A binder for this site on the HEAT repeat domain-containing protein from Solimonas faces a problem of mixed chemistry. The surface is largely helical, with aliphatic and aromatic side chains lying among acids, bases and amides. Covering the nonpolar patches means also accommodating polar neighbors, which are costly to bury without a partner.

Target sequence: MNSILTRLLLDVLRAASAETYLKAQDEALPLAARQYGELAAEAQDNPDPALRIEALELVALLGQADADNLLLACIHGDTESRVAEHAKALLYRLTVARNVMESGQMSEAGLAEHQARRRRRSAEARYRK

Starting nanobody (VHH) sequence: QVQLVESGGGSVQPGGSLRLSCVVSGYTSPFILPGWFRQVPGKGLEWVSGIWREDDTTYYADSVKGRFTISQDNAKNTVYLQMNSLKPEDTAMYYCAAAFYDDELGRLKTYWGKGTQVTVSS

Predicted starting complex, target first:
């Protein structure tokens, strides 16, 4: 088990606000990219379904070539329904983003800005109460 | 060879309703993620709604939640978008899309219809 990546995922899970959640994700992303095999293992095998969900969020944010395969594996293989449902939503969003980029309707920078706004809105919704 | 054919577009006053249909044919493997996109004149392509074919799990853009309902009839290979409480900002060309898993690419690949126009104006 990668204690550093797992600790960064715990920081994301334990974030108390949208701002700290986004910052925790930003802190984790460079290590998650460098140790993508370990990120994939956290997404598939971590015993805590909440940590699997946060690992899947980073998989989708990184958007690497094998993200679809990993998300589909979780959709079909994860025993926790909320993890599978979350993976479905992420795969749909990743597919939508790819379709918009490939259509030529939005530049790479424009898509990045759009995704950042969506990410912020989602984080705000997570803590709205 | 894969064909998606939309229908049900038209003109309606604000507050009105329309139901779009999309028939998927010409495929050799099941489509996984049918859905709807729209393009507002002068703006880029916007995702509207999607549905997971296997279990009817649905997804909606925030701008349409509570007003639009996606559904499907898998026996007819048809996907529907019920659009209620229509607003002028819903005016757009609506495209049906369906994603299939491509084993060689290791990812989903999307096919598109030609679109159907929806116009909401007083």

All structures and binding effects described here were computed, and none was measured. Numbering is sequential along each chain and follows no antibody scheme. Mutations were always made in the binder, on the best design so far.

In the starting model, CDR1 and part of the framework lay against target Y92 and V96. CDR2 covered the region around target K88, while CDR3 reached target D68, N69 and N99.

## Candidate 1: position 106

Changing G to F at position 106 in CDR3 reduced predicted binding. The glycine had only grazed target N69, whereas the phenylalanine made a backbone hydrogen bond to it. Binder S49 also gained a backbone hydrogen bond to target Y92, and binder L108 packed against target D68. These gains did not explain the result, and the mutation was dropped.

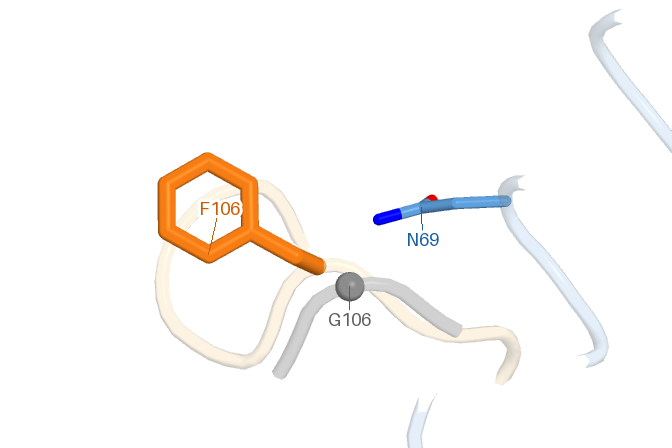
G to F at position 106 near target N69, with the old side chain in gray, the new one in orange and target residues in blue. In every panel, a dashed line is a polar contact in that particular model; the discussion ignores those that don't recur across predictions.

## Candidate 2: position 55

The calculation disfavored D to Y at position 55 in CDR2. The aspartate had formed a salt bridge with target K88, although it also sat near the like charge of target E85. The tyrosine variant could not be placed reliably. Bulky and neutral, tyrosine removes both attraction and repulsion, so the attraction may have mattered more.

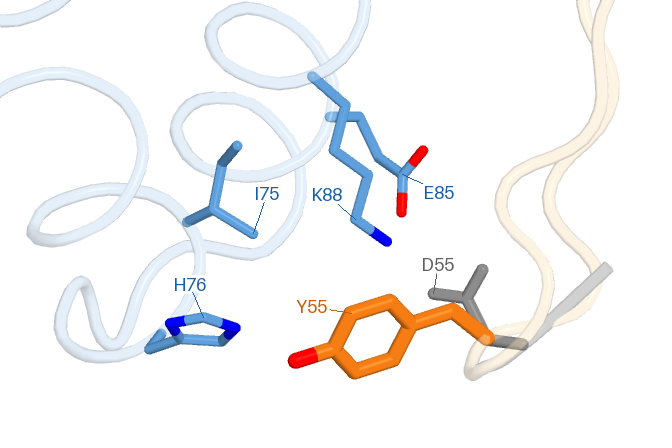
D to Y at position 55, with target I75, H76, E85 and K88.

## Candidate 3: positions 50 and 107

Predicted binding fell with G to W at position 50 and R to N at position 107. G50 in CDR2 had scarcely met target Y92. R107 in CDR3 had packed against target D68 and R98, tolerating the latter's positive charge, and formed a salt bridge with target E102. No dependable pose emerged. Either crowding by tryptophan or loss of the charge could have been responsible.

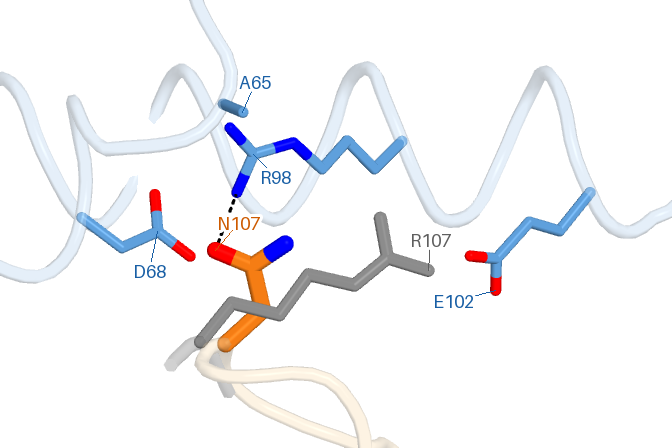
R to N at position 107, with target A65, D68, R98 and E102.

## Candidate 4: position 50

G to R at position 50 was strongly disfavored by the calculation. The glycine had sat at the edge of contact with target Y92, and the arginine variant had no trustworthy placement. Both substitutions tried here were large, suggesting that there was little room to fill.

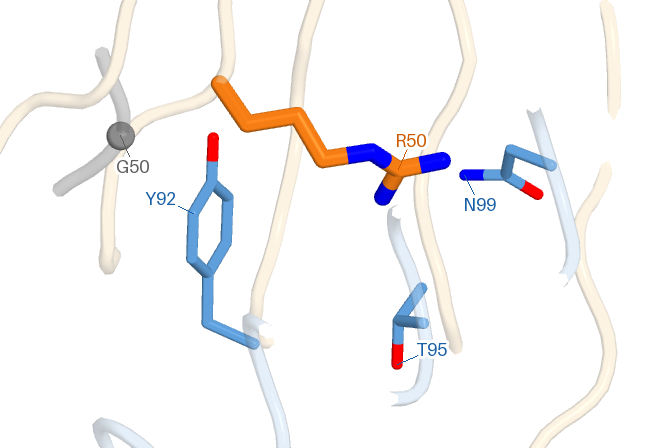
G to R at position 50, with target Y92, T95 and N99.

## Candidate 5: position 107

With R to Y at position 107, predicted binding was reduced. Tyrosine offers packing surface but cannot reproduce arginine's salt bridge to target E102, which may have been the cost. The pose was too uncertain to show new contacts.

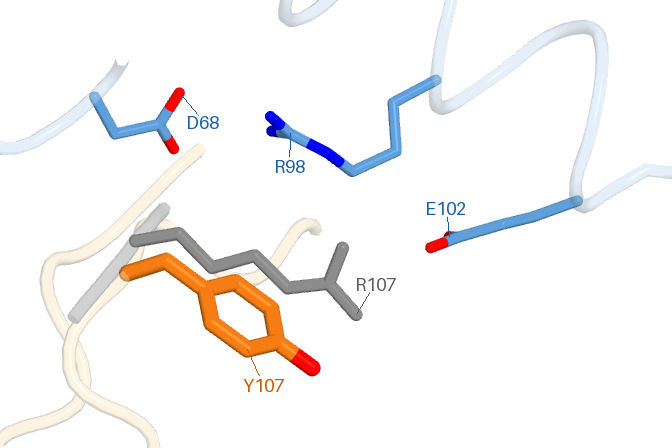
R to Y at position 107, with target D68, R98 and E102.

## Candidate 6: position 59

The mutation Y to L at position 59 in CDR2 was disfavored by the calculation. The tyrosine had rested on target K88, A89 and Y92, and the leucine variant gave no reliable pose. Hydrophobicity alone was apparently insufficient. A flat ring can cover both a lysine's carbon chain and a neighboring aromatic more broadly than leucine can.

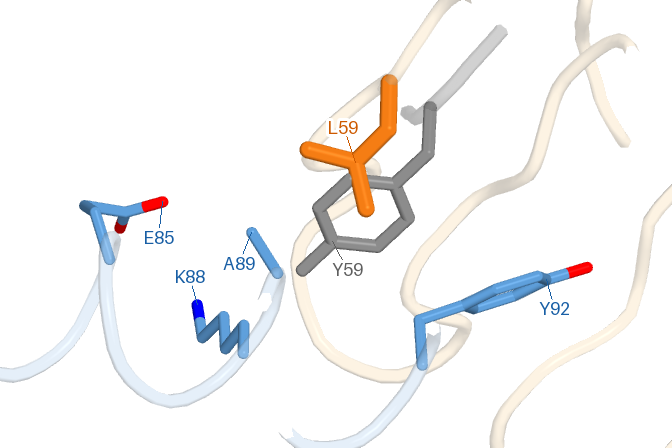
Y to L at position 59, with target E85, K88, A89 and Y92.

## Candidate 7: positions 59 and 108

Combining Y to R at position 59 with L to F at position 108 greatly reduced predicted binding. The first mutation replaced the ring beside target K88 with a like charge. The second enlarged a CDR3 residue that had packed on target L91 and made a backbone hydrogen bond to target D68. Repulsion and crowding were both plausible, but the complex was poorly defined and their effects could not be separated.

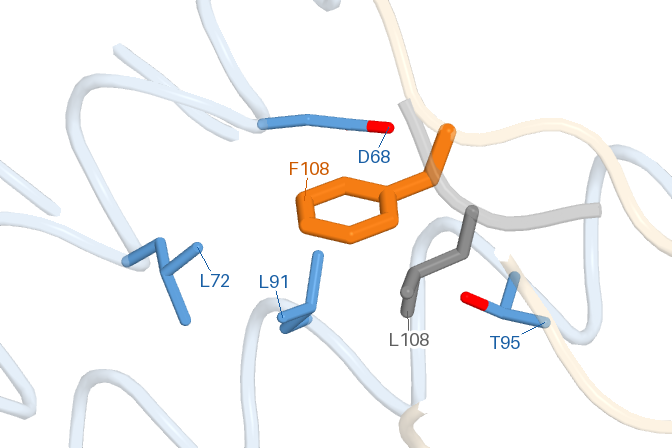
L to F at position 108, with target D68, L72, L91 and T95.

## Candidate 8: positions 55 and 107

The calculation strongly disfavored D to N at position 55 together with R to Y at position 107. The pair removed the charges behind the salt bridges to target K88 and E102, and left no credible pose. The decline exceeded that for the tyrosine alone. Since asparagine is close to aspartate in shape, this suggested that the charge at position 55 mattered.

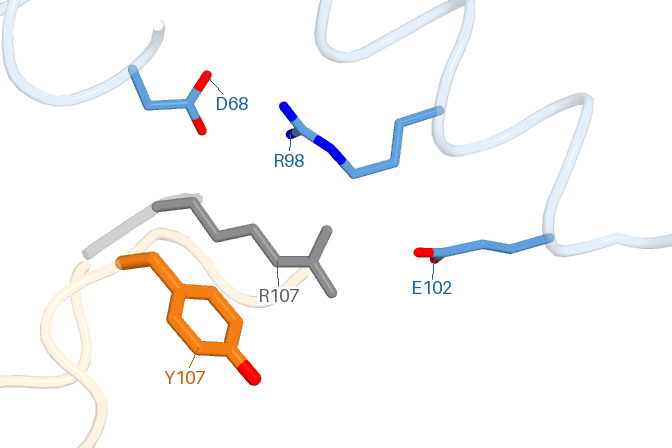
R to Y at position 107, with the variant laid onto the earlier design's pose beside target D68, R98 and E102.

## Candidate 9: position 107

Reversing a charge, R to E at position 107, lowered predicted binding. Glutamate might have paired with target R98, but it would also have faced target D68 and E102, and no placement was convincing. All the replacements tried here were consistent with a preference for a positive side chain near those two acids.

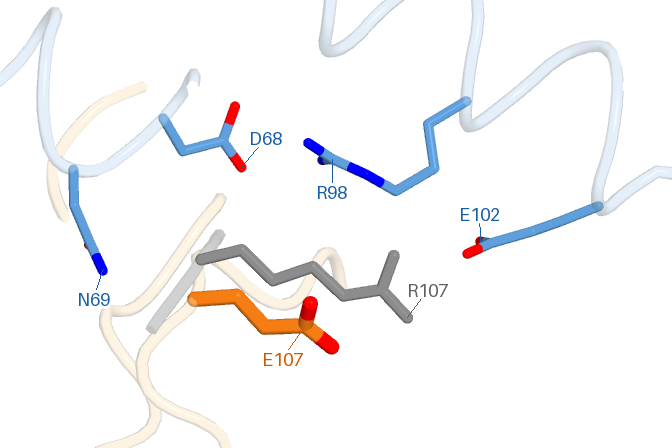
R to E at position 107, with target D68, N69, R98 and E102.

## Candidate 10: position 51

Predicted binding was essentially unchanged by I to L at position 51 in CDR2. Both isomers made only marginal contact with target Y92, which probably left their difference in shape unimportant. Binder L33 gained packing against target T95, but the mutation was not kept.

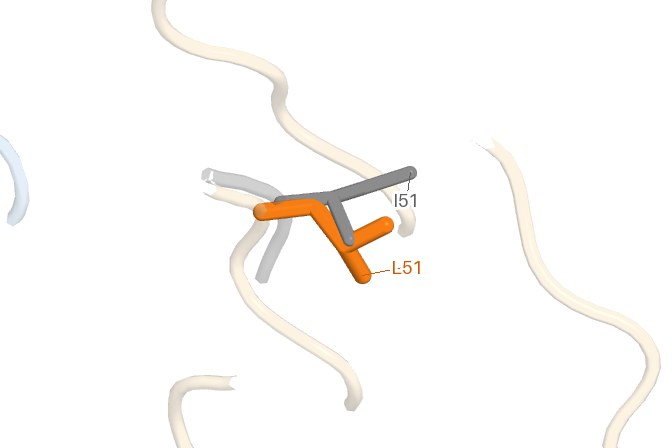
I to L at position 51, with no target residue close enough to be drawn.

## Candidate 11: position 57

T to K at position 57 in CDR2 was disfavored by the calculation. The threonine had just brushed target E85 and K88, and the lysine variant lacked a clear pose. The added positive charge may have been repelled by target K88 more than it was attracted to E85. The starting sequence remained the best design so far.

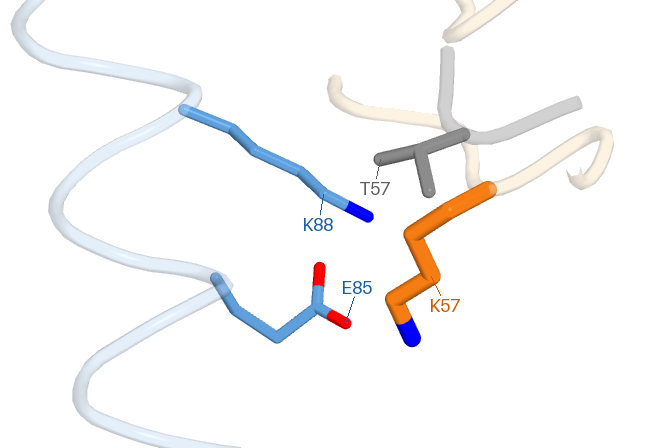
T to K at position 57, with target E85 and K88.

## Candidate 12: positions 33 and 35

Two CDR1 mutations, L to M at position 33 and G to Y at position 35, improved predicted binding. The leucine had packed only on target Y92, while the longer, flexible methionine also reached target L91 and T95. Where glycine had hardly touched target Y92, tyrosine packed against it and T95 and formed a hydrogen bond with target N99.

Elsewhere, binder W47 lost its packing on target Y92, binder W52 gained such packing, and binder I51 made a backbone hydrogen bond to the same residue. Binder E54 formed a hydrogen bond with target H76. Fuller coverage of the helix probably helped, though neither mutation could be credited alone. Both were carried forward.

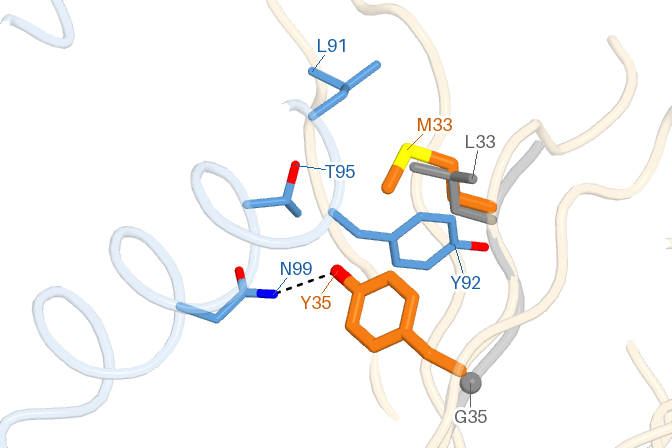
L to M at position 33 and G to Y at position 35, with target L91, Y92, T95 and N99.

## Candidate 13: positions 59 and 101

Predicted binding dropped sharply with Y to K at position 59 and Y to F at position 101. Lysine replaced the ring on target K88, A89 and Y92 with a flexible cation. In CDR3, Y101 had packed against target N69 and hydrogen-bonded to it, and phenylalanine lacks its hydroxyl. Either loss could have mattered, and the uncertain pose did not distinguish them.

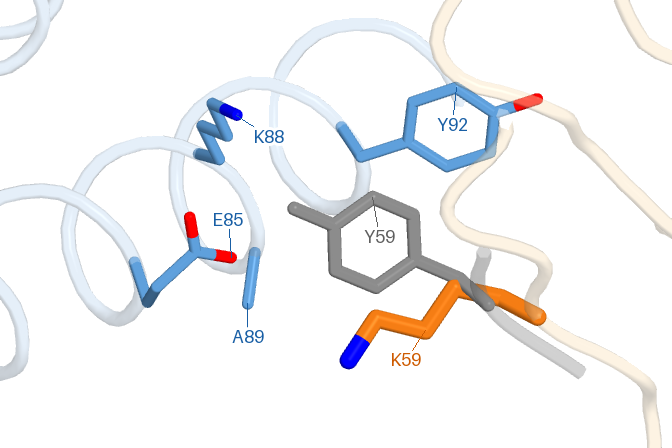
Y to K at position 59, with target E85, K88, A89 and Y92.

## Candidate 14: position 59

The calculation favored Y to W at position 59. Tryptophan packed on the same target residues, K88, A89 and Y92, presumably with more surface. Binder Y35 gained contact with target V96 and binder W47 regained target Y92, while binder W52 lost target L72 and Y92. Alongside the leucine, arginine and lysine variants, this pointed to a preference for a broad aromatic ring. The candidate became the best design so far.

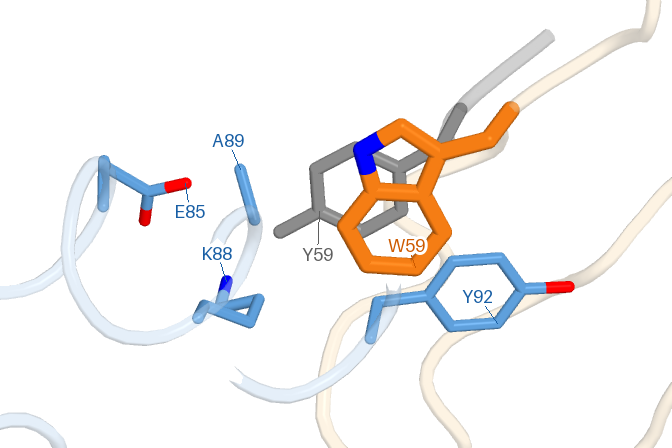
Y to W at position 59, with target E85, K88, A89 and Y92.

## Candidate 15: position 35

Y to R at position 35 improved predicted binding. The tyrosine had been packing on target Y92, T95 and V96. Arginine kept the packing on Y92 and V96 and made hydrogen bonds to target T95 and N99. Binder F37 also gained packing on target N99, as did binder L108 on target D68. A long carbon chain with a polar tip seemed to suit this mixed patch, and the mutation was kept.

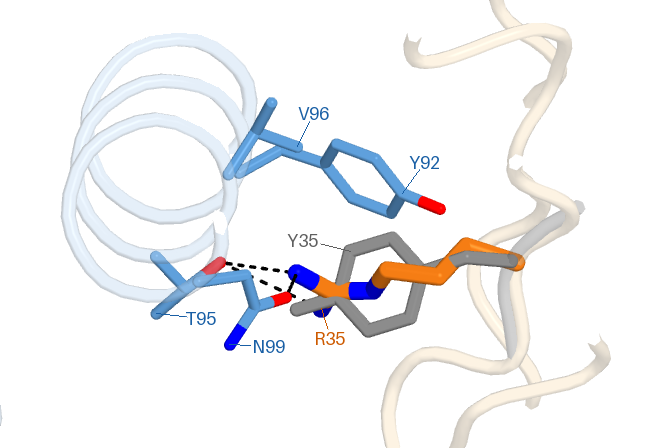
Y to R at position 35, with target Y92, T95, V96 and N99.

## Candidate 16: positions 54 and 106

E to Q at position 54, paired with G to S at position 106, was heavily disfavored by the calculation. E54 in CDR2 had hydrogen-bonded to target H76, and the backbone of G106 by now did the same to target N69. The variant could not be positioned with confidence. Glutamine may have been a weaker partner for histidine, or serine may have restricted a loop shape that glycine allowed.

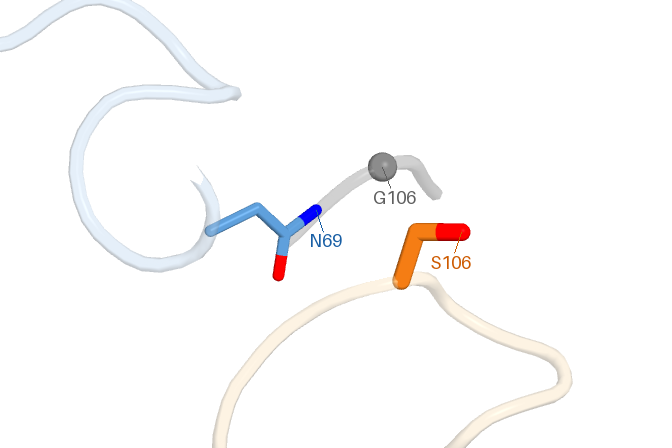
G to S at position 106, with target N69.

## Candidate 17: positions 34 and 35

P to A at position 34, together with R to Y at position 35, was favored by the calculation. Alanine preserved proline's backbone hydrogen bond to target Y92. The restored tyrosine packed on target Y92, T95 and V96 and kept arginine's hydrogen bond to T95, though not the one to N99. Binder W47 and the backbone of binder S49 gained hydrogen bonds to target Y92, while binder I51 lost its own.

This sequence differed from candidate 14 only at position 34, so the gain over that design belonged to alanine. Removing the proline ring may have let CDR1 settle more closely. Arginine was never tried alongside alanine, so the better residue at position 35 remained an open question. Both mutations were retained.

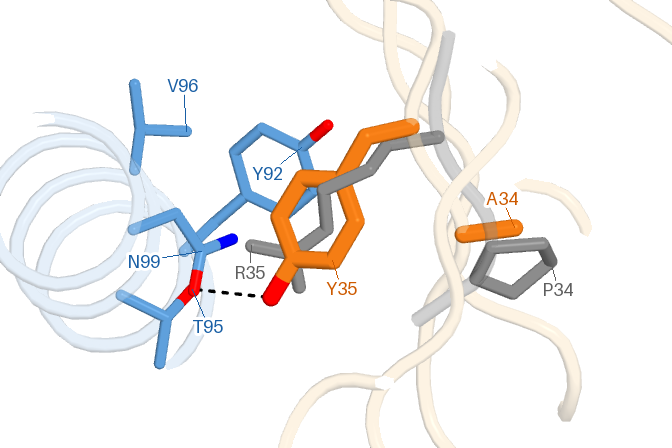
R to Y at position 35 and P to A at position 34, with target Y92, T95, V96 and N99.

## Candidate 18: positions 59 and 108

A large reduction in predicted binding followed W to A at position 59 and L to N at position 108. Alanine removed the ring lying on target K88 and Y92. Asparagine put a polar group where leucine had packed on target D68 and L91 and made a backbone hydrogen bond to D68. No reliable pose remained. Lost nonpolar surface was a likely cause, though its share at each position was unknown.

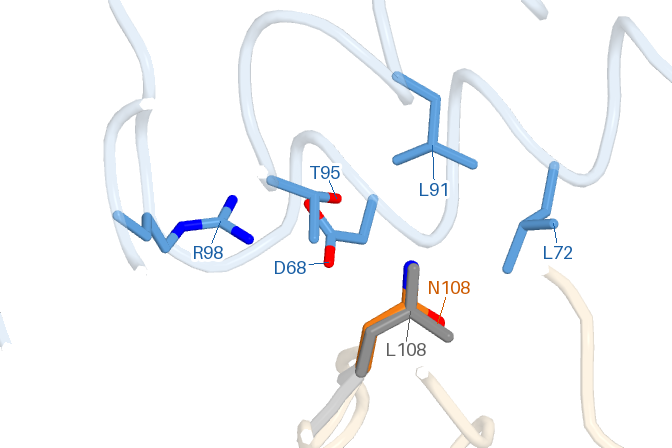
L to N at position 108, with target D68, L72, L91, T95 and R98.

## What the target asked of a binder

Candidate 17 was the best design overall, with a confidently modelled interface and predicted binding far better than at the start. It carried L to M at position 33, P to A at position 34, G to Y at position 35 and Y to W at position 59.

Final sequence: QVQLVESGGGSVQPGGSLRLSCVVSGYTSPFIMAYWFRQVPGKGLEWVSGIWREDDTTWYADSVKGRFTISQDNAKNTVYLQMNSLKPEDTAMYYCAAAFYDDELGRLKTYWGKGTQVTVSS

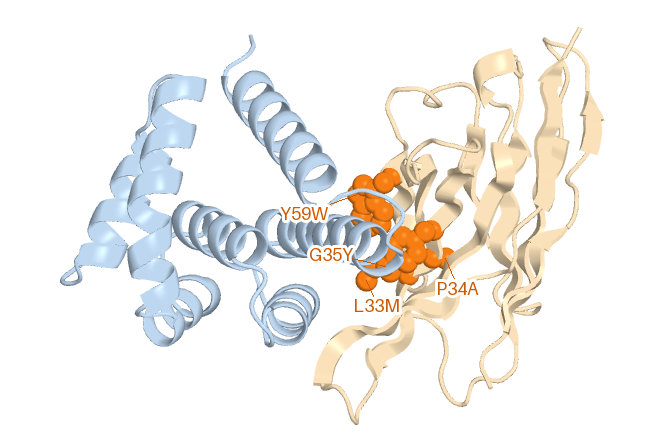
The whole final complex, with the target in pale blue, the binder in pale orange and side chains that differ from the start as orange spheres.

The predictions favored close coverage of the helix around target Y92. That meant a broad aromatic at binder position 59, alanine over proline at 34, and tyrosine or arginine at 35 to combine packing with hydrogen bonding. Methionine at 33 contributed contacts but was never tested alone. Binder F37, W47, W52 and W112 supplied further aromatic packing and were never varied.

Around this core, the predictions favored an acid at binder position 55 facing target K88, and arginine at 107 near target D68, although its salt bridge to E102 was absent from the final model. Binder E54, Y101 and L108 met target H76, N69 and L91, respectively, and appeared worth keeping, on the weaker evidence of paired mutations. The changes to avoid, according to the calculation, were bulk at binder position 50, replacement of G106, loss of the charges at 55 and 107, lysine at 57, and small, aliphatic or positive side chains at 59.